Engineer: The target is the putative catalytic core of MazG, an NTP pyrophosphohydrolase from an uncultured Caudovirales phage: MSWNQIEMDVIRWSEERGIIPNSTSVAQYRKAQEEMHELHTALINRNRADIIDGLGDVLVCLINVAALENVDLTHCLLTAYNEIKDRKGHMNAGGIFVKEPQSPDL

The starting binder is an antibody Fv: VH: QVQLQQPGAELVKPGASVKMSCKASGYVFTSGTMTWVKQRPGQGLEWIGDIKARDGKTNYNEKFKSKATLTVDTSSSTAYMQLRSLTSEDSAVYYCARLFKSPALRVAFFDYWGQGTSVTVSS VL: DIVLTQSPVSLAVSLGQRATISCRASESVTKDGYSYLYWYQQKPGQAPKLLIYRASDLDSGIPARFSGSGSRTDFTLTIHPVEADDVATYYCQQSFTSRFTFGGGTKLEIK

Predicted structure:
């Protein structure tokens, strides 16, 4: 299955179960927070099955948030990528990408 | 699973009216929109109109506005279409279909269909 | 209303060959990269079944030998390779407006 098919099927499922017509984006956001917490636990425990489930569950919630806000999550992702794709920087000691603060005249 | 049940056949006389049902199951009926489609023998599909189950709001094809009346009964999860002043031109199979609409994904299509009701207007 | 014109009205294709079905809209049904065009298969004695949404995206469970392409006013459904199970009439539908319309249909037969 493609990403587009899975995204569509999640939204169809959410409509069939009454989530989209009867929930709110904030309620689905709160559900995403719960799923993110469970994902964090799976990462600490290094539980492969729970990591896969946690990542999927967070994505399902975010697809529902986007649907309730009448936006396509895939478009949201593309917008974010277009903002960052030419961004310069370096990795810090904690493994986090840090934007370049000034010219490297050195 | 989503299912839409329709009666198989109706035999009616010219000038009369017929009211056919579409009983839905497998989804939250009051969250959905039911669509009706006409198909004459050996012919293509014609969109008649749709009705929102929540508030009964209708959207009709102008061609059918004087011919068809769409209603819902939310207590029985059933949509209805009444056809009036029947003529031989109304002899056709009539489908109910669920309209899946997502503004987020920019789609509106018919994802589940009933088996159709065959209406025969005897001369 | 947006008129959808399908061609050919019918075609006969040998097993294993390619079938190509055209749908032309009287005005564009594409906006912001989204095509409000769908394809349905109707086998004899059955209700229509969704194949493709947004011109080119396969519905779940539809075999990969079905594909859709096109934009704006010109759209194509392709079946390759054609199998005996594909004997059906195929319809395009648009939702660019809330007054939905179908194409006139294209009948596929095996020769």
């Amino acid at each position: 299955m493609s990403w587009n098919q899975i995204e569509m099927d999640v939204i169809r499922w959410s409509e069939e179960r009454g989530i989209i017509p009867n929930s709110t984006s904030v309620a689905q956001y709160r559900k995403a927070q719960e799923e993110m917490h469970e994902l964090h636990t799976a990462l600490i425990n290094r539980n492969r099955a729970d990591i896969i489930d946690g990542l999927g569950d967070v994505l399902v919630c975010l697809i529902n948030v986007a649907a309730l806000e009448n936006v396509d999550l895939t478009h949201c992702l593309l917008t974010a990528y277009n903002e960052i794709k030419d961004r310069k920087g370096h990795m810090n000691a904690g493994g986090i990408f840090v934007k370049e603060p000034q010219s490297p005249d050195l | 699973q989503v299912q839409l049940q329709q009666p198989g056949a109706e035999l009616v006389k010219p000038g009369a009216s017929v009211k056919m049902s579409c009983k839905a199951s497998g989804y939250v009926f009051t969250s959905g929109t039911m669509t009706w489609v006409k198909q004459r023998p050996g012919q293509g599909l014609e969109w008649i109109g749709d009705i929102k189950a929540r508030d009964g709001k209708t959207n009709y094809n102008e061609k059918f506005k004087s011919k068809a009346t769409l209603t819902v009964d939310t207590s029985s999860s059933t949509a209805y279409m009444q056809l009036r002043s029947l003529t031989s031109e109304d002899s056709a199979v009539y489908y109910c279909a669920r309209l899946f609409k997502s503004p987020a994904l920019r789609v509106a299509f018919f994802d589940y269909w009933g088996q159709g009701t065959s209406v025969t207007v005897s001369s | 209303d947006i008129v959808l014109t399908q061609s050919p009205v019918s075609l006969a294709v040998s097993l294993g060959q390619r079938a190509t079905i055209s749908c032309r809209a009287s005005e564009s049904v594409t906006k912001d990269g989204y095509s409000y065009l769908y394809w349905y298969q109707q086998k004899p004695g059955q209700a229509p079944k969704l194949l493709i949404y947004r011109a080119s995206d396969l519905d779940s469970g539809i075999p990969a030998r079905f594909s859709g392409s096109g934009s704006r006013t010109d759209f194509t459904l392709t079946i390759h390779p054609v199998e005996a199970d594909d004997v059906a009439t195929y319809y395009c539908q648009q939702s660019f407006t809330s007054r939905f319309t179908f194409g006139g249909g294209t009948k596929l037969e095996i020769k």

How does it sit?

Analyst: Every structure here is modeled, so each effect on binding is a prediction. Numbering is sequential along each chain; H: and L: mark heavy and light residues, and target residues have no prefix. CDR-H3 lies against the helix bearing M8, I11, R12, E15 and E16, and reaches N70 through D72. CDR-H1 meets E16, G18 and P21, while the light chain contacts N4, Q5, M8, D9, R12 and D72.

Engineer: The first trial is H:S102M, at a CDR-H3 serine that grazes I11. What happens?

Analyst: Predicted binding is weaker. Methionine reaches A67, but H:F100 leaves I11 and H:V28 loses its backbone hydrogen bond to E16. The longer side chain may shift the pose.

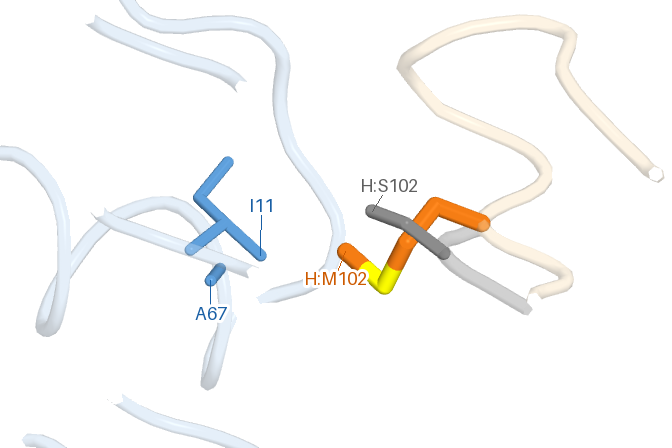
H:S102M beside I11 and A67, with the old side chain gray, the new one orange and target residues blue. Each close-up shows one of several predicted models, with close polar atoms joined by dashes; the discussion ignores those that don't recur across predictions.

Engineer: What about H:V28E, H:F100L, H:P103N and L:L58F? H:V28 bonds to E16's backbone, H:F100 covers M8, I11, R12 and E15, H:P103 touches N70, and L:L58's backbone bonds to Q5.

Analyst: Predicted affinity is far lower, and no reliable pose emerges. Losing the central aromatic ring could contribute, as could placing an acid near E16.

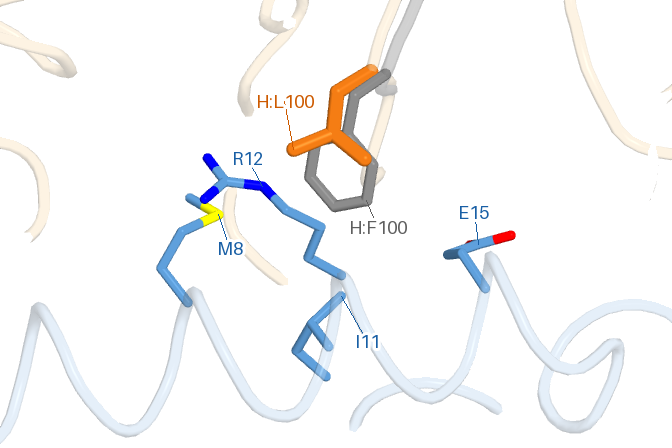
H:F100L with M8, I11, R12 and E15.

Engineer: H:D111 in CDR-H3 forms a salt bridge with R12 and lies near E16. How does H:D111A fare?

Analyst: It is predicted to be beneficial, giving the best design so far. Alanine only brushes R12, while H:R98 moves away from R12 and switches its salt bridge from E16 to E15. Relieving like-charge repulsion probably outweighs the lost pairing with R12.

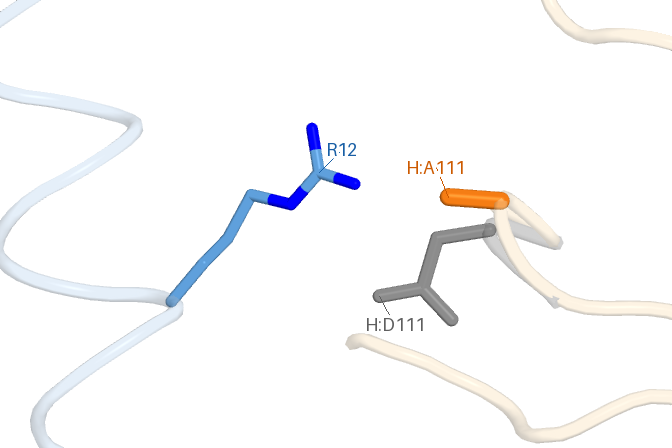
H:D111A next to R12.

Engineer: From there, take H:S102G, H:L105P and H:A111G. The serine and alanine make glancing contacts, and H:L105 rests on M8, I11 and D72.

Analyst: This is expected to be a much weaker binder, with no dependable placement. Glycines may loosen CDR-H3, while proline restricts its backbone and removes leucine's hydrophobic reach.

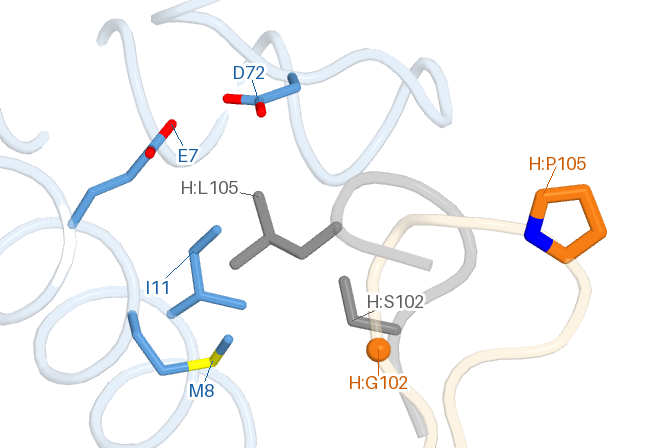
H:L105P and H:S102G laid onto the earlier pose, with E7, M8, I11 and D72.

Engineer: And H:Y27V, H:F100P and H:Y112E? Both tyrosines contact E16, H:Y112 through a hydrogen bond, and H:F100 sits on the helix.

Analyst: The set is predicted to be strongly deleterious, and the pose is uncertain. It strips aromatic surface from the helix and probably sets a glutamate against E16.

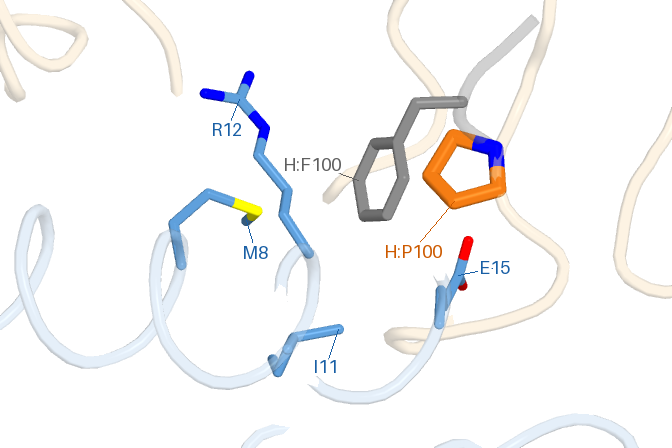
H:F100P with M8, I11, R12 and E15.

Engineer: Next come H:R98K, H:P103L and L:D59E. H:R98 pairs with E15, H:P103 touches N70, and L:D59 in CDR-L2 pairs with R12 near D9.

Analyst: Predicted affinity is higher, so this becomes the best design so far. Each new residue keeps the same partners, so the contacts don't explain the gain. Side-chain reach or loop shape may fit better, but no single substitution can take the credit.

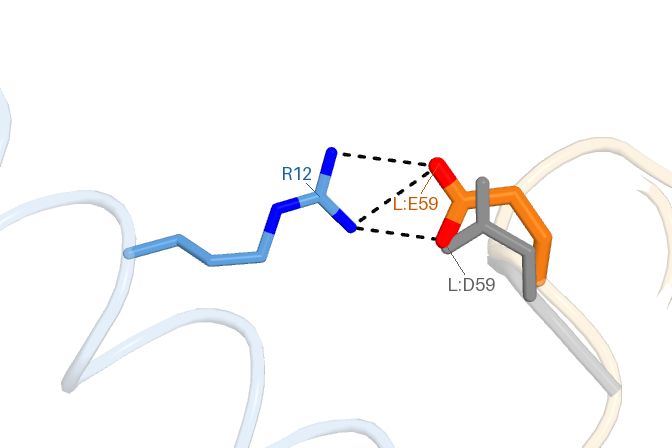
L:D59E next to R12.

Engineer: How about H:S31L, H:F109Y, H:Y112Q and L:Y53F? H:S31 touches P21, H:F109 covers M8 and R12, H:Y112 bonds to E16, and framework L:Y53 meets M8.

Analyst: Predicted binding is much weaker. H:L31 and L:F53 keep their contacts, but H:Y109 and H:Q112 hardly reach theirs. H:V2, H:Y27 and H:V28 all let go of E16, a loss that new contacts at N4 and D72 apparently cannot offset.

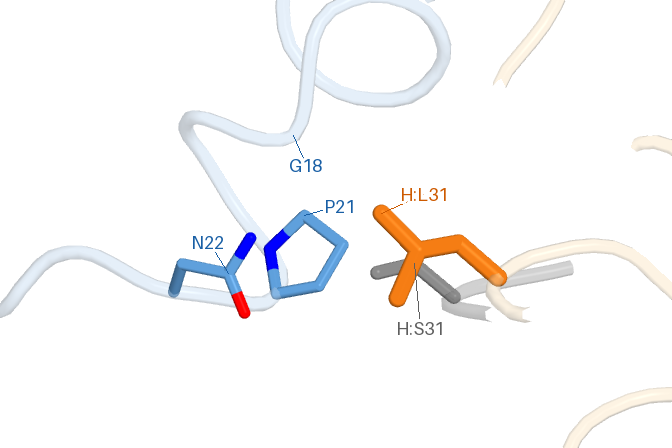
H:S31L with G18, P21 and N22.

Engineer: Consider H:F100I, H:F109L, L:Y34F and L:S60G. Both phenylalanines lie over M8 and R12, L:Y34 hydrogen-bonds to D72, and L:S60 to D9.

Analyst: A much weaker binder is expected, and it finds no convincing pose. Aliphatic side chains may cover the helix less well than rings, and the hydroxyls that could bond to the aspartates are gone.

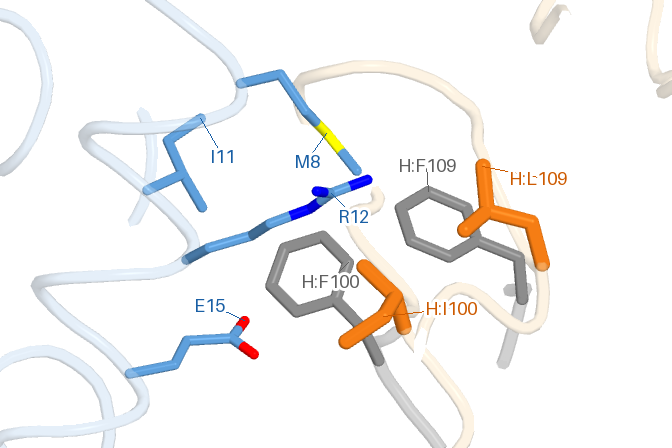
H:F100I and H:F109L with M8, I11, R12 and E15.

Engineer: What of H:Y27S, H:L105N, H:V107I and L:Y34G? H:Y27 contacts E16, H:L105 spans E7, M8, I11 and D72, H:V107 touches M8, and L:Y34 bonds to D72.

Analyst: Together they are predicted to be highly deleterious. The position on the target is unresolved, though polar asparagine plausibly suits M8 and I11 poorly, and removing the tyrosines could leave gaps.

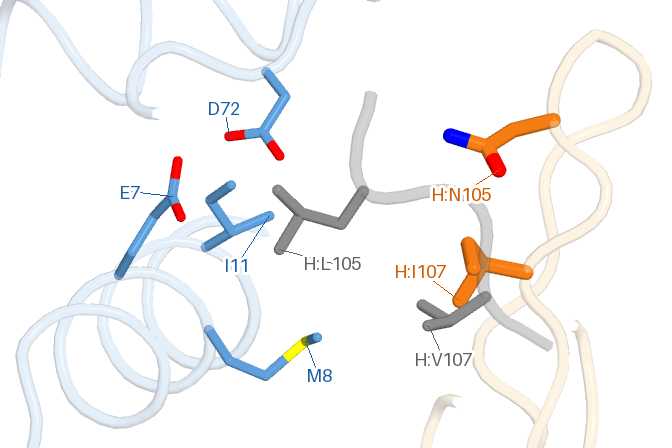
H:L105N and H:V107I laid onto the earlier pose, with E7, M8, I11 and D72.

Engineer: Now take H:R54K, L:G33D, L:S35T and L:F100L. H:R54 in CDR-H2 hydrogen-bonds to N22; the others, in CDR-L1 and CDR-L3, have no consistent target contact.

Analyst: Predicted binding is stronger, making this the best design so far. Lysine gives up N22 and just skims P21, and the light-chain positions still lack steady contact. L:Y34 settles against D72, while H:F100 leaves E15 and L:S60 loses its bond to D9. The contacts offer no clear cause, so the benefit may be indirect.

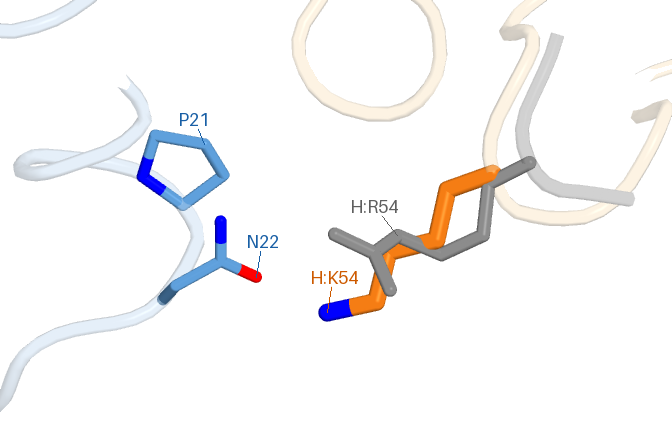
H:R54K with P21 and N22.

Engineer: And H:S31F, H:L103Y, H:A104D and H:F109Q? H:S31 touches P21, H:L103 meets N70, H:A104 meets N70 and V71, and H:F109 covers M8 and R12.

Analyst: Predicted affinity is much lower, without a trustworthy pose. Aspartate near V71 and D72 may be unfavorable, the added rings may crowd their sites, and glutamine offers M8 less nonpolar surface.

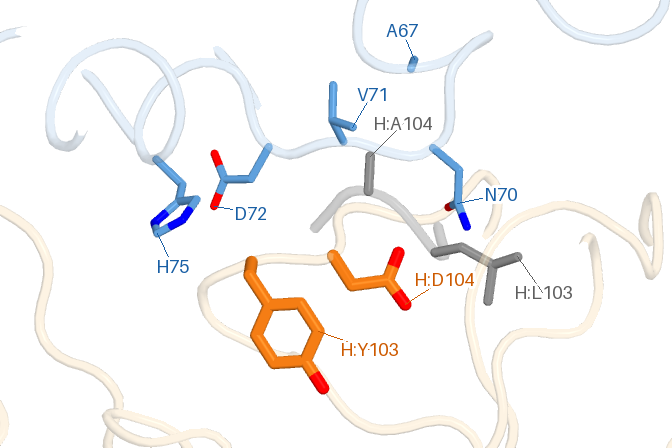
H:A104D and H:L103Y with A67, N70, V71, D72 and H75.

Engineer: L:S98 in CDR-L3 has no regular target contact. What does L:S98G do?

Analyst: It is predicted to be neutral and isn't kept. Glycine makes no steady contact either, so this side chain probably matters little to the interface.

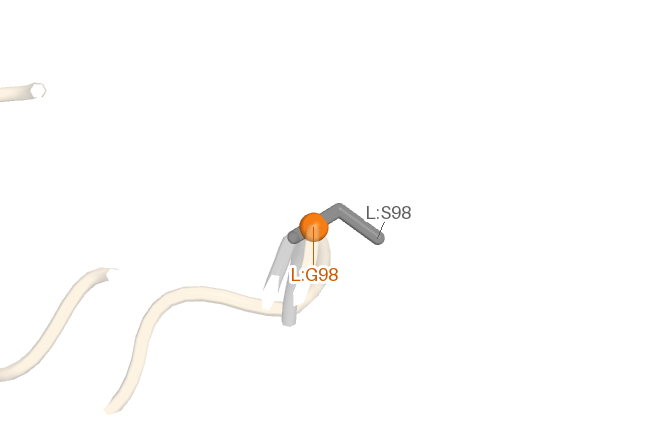
L:S98G, with no target residue near enough to draw.

Engineer: What about H:V28W, H:S31I and H:F109W? H:V28 bonds to E16's backbone and touches R17 and G18; H:S31 meets P21, and H:F109 meets M8 and R12.

Analyst: This is expected to be a far weaker binder. H:I31 and H:W109 retain their partners, but H:W28 keeps only G18. H:Y27 loses E16, H:K98 loses E15 and H:F100 loses I11, suggesting that the added bulk displaces the heavy chain.

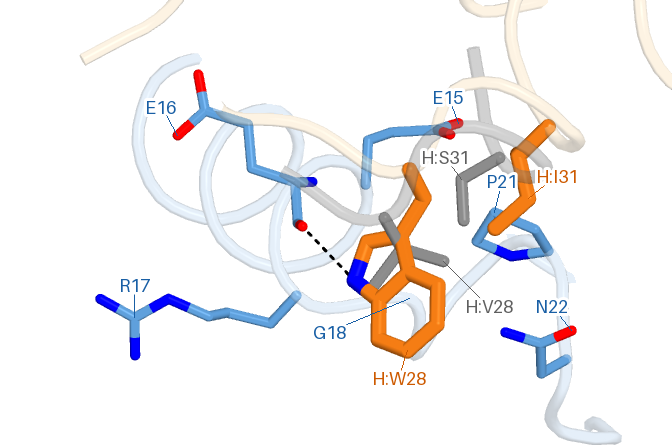
H:V28W and H:S31I with E15, E16, R17, G18, P21 and N22.

Engineer: H:S102 still grazes I11. How does H:S102R do?

Analyst: The substitution is predicted to be deleterious. Arginine gains a salt bridge to E15 and a hydrogen bond to A67's backbone, yet H:V28 slips from E16, R17 and G18 toward P21. As with methionine, a long side chain here seems to cost CDR-H1 its backbone bond.

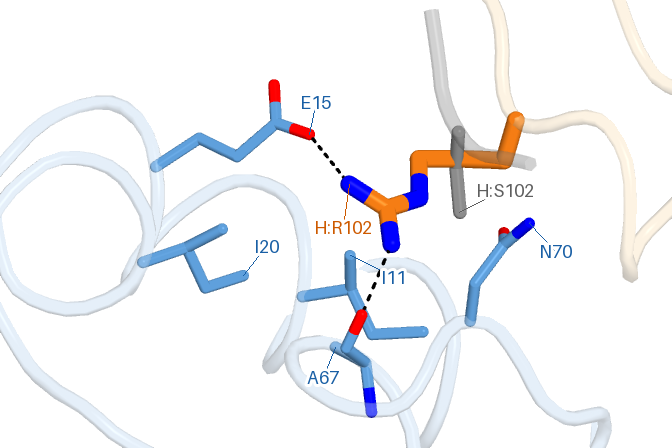
H:S102R with I11, E15, I20, A67 and N70.

Engineer: Suppose H:L103P, L:T35S, L:E59D and L:L100F restore those starting residues. H:L103 touches N70, L:E59 pairs with R12, and the others make no steady contact.

Analyst: Predicted binding is weaker. The restored residues keep the same partners. H:S31 bonds to N22, L:S60 regains D9 and H:F100 regains E15, but H:L105 loses E7 and L:Y34 sits less snugly on D72. At least one of the reverted substitutions apparently helps, though which is unclear.

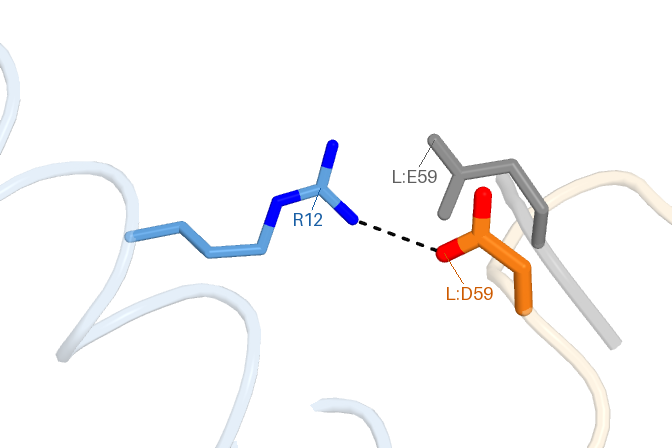
L:E59D next to R12.

Engineer: Which design comes out best overall?

Analyst: The one carrying H:R54K, H:R98K, H:P103L, H:D111A, L:G33D, L:S35T, L:D59E and L:F100L. Its predicted affinity is far higher than the start's, with moderate confidence in the modeled interface.

Its sequence is: VH: QVQLQQPGAELVKPGASVKMSCKASGYVFTSGTMTWVKQRPGQGLEWIGDIKAKDGKTNYNEKFKSKATLTVDTSSSTAYMQLRSLTSEDSAVYYCAKLFKSLALRVAFFAYWGQGTSVTVSS VL: DIVLTQSPVSLAVSLGQRATISCRASESVTKDDYTYLYWYQQKPGQAPKLLIYRASDLESGIPARFSGSGSRTDFTLTIHPVEADDVATYYCQQSFTSRLTFGGGTKLEIK

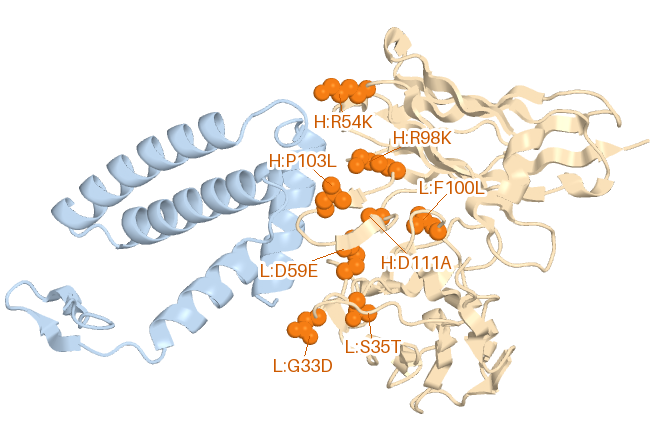
The whole final complex, with the target pale blue, the binder pale orange and side chains differing from the start as orange spheres.

Engineer: What does this target want from a binder?

Analyst: The predictions favor hydrophobic cover over M8, I11 and the stem of R12, from phenylalanines at H:F100 and H:F109, leucine at H:L105 and valine at H:V107. They favor holding E16 with H:Y27, H:Y112 and the backbone of H:V28, and D72 with the hydroxyl of L:Y34. Evidence for these side chains comes from combined substitutions, so their individual importance is uncertain.

Charges should match their surroundings: positive H:K98 at E15, negative L:E59 at R12, and small, neutral H:A111 instead of an acid near E16. The predictions argue against long side chains at H:S102 and, less directly, against added bulk in CDR-H1 or polar residues or proline in the hydrophobic core of the interface. New contacts appear not to pay when the hold on E16 loosens.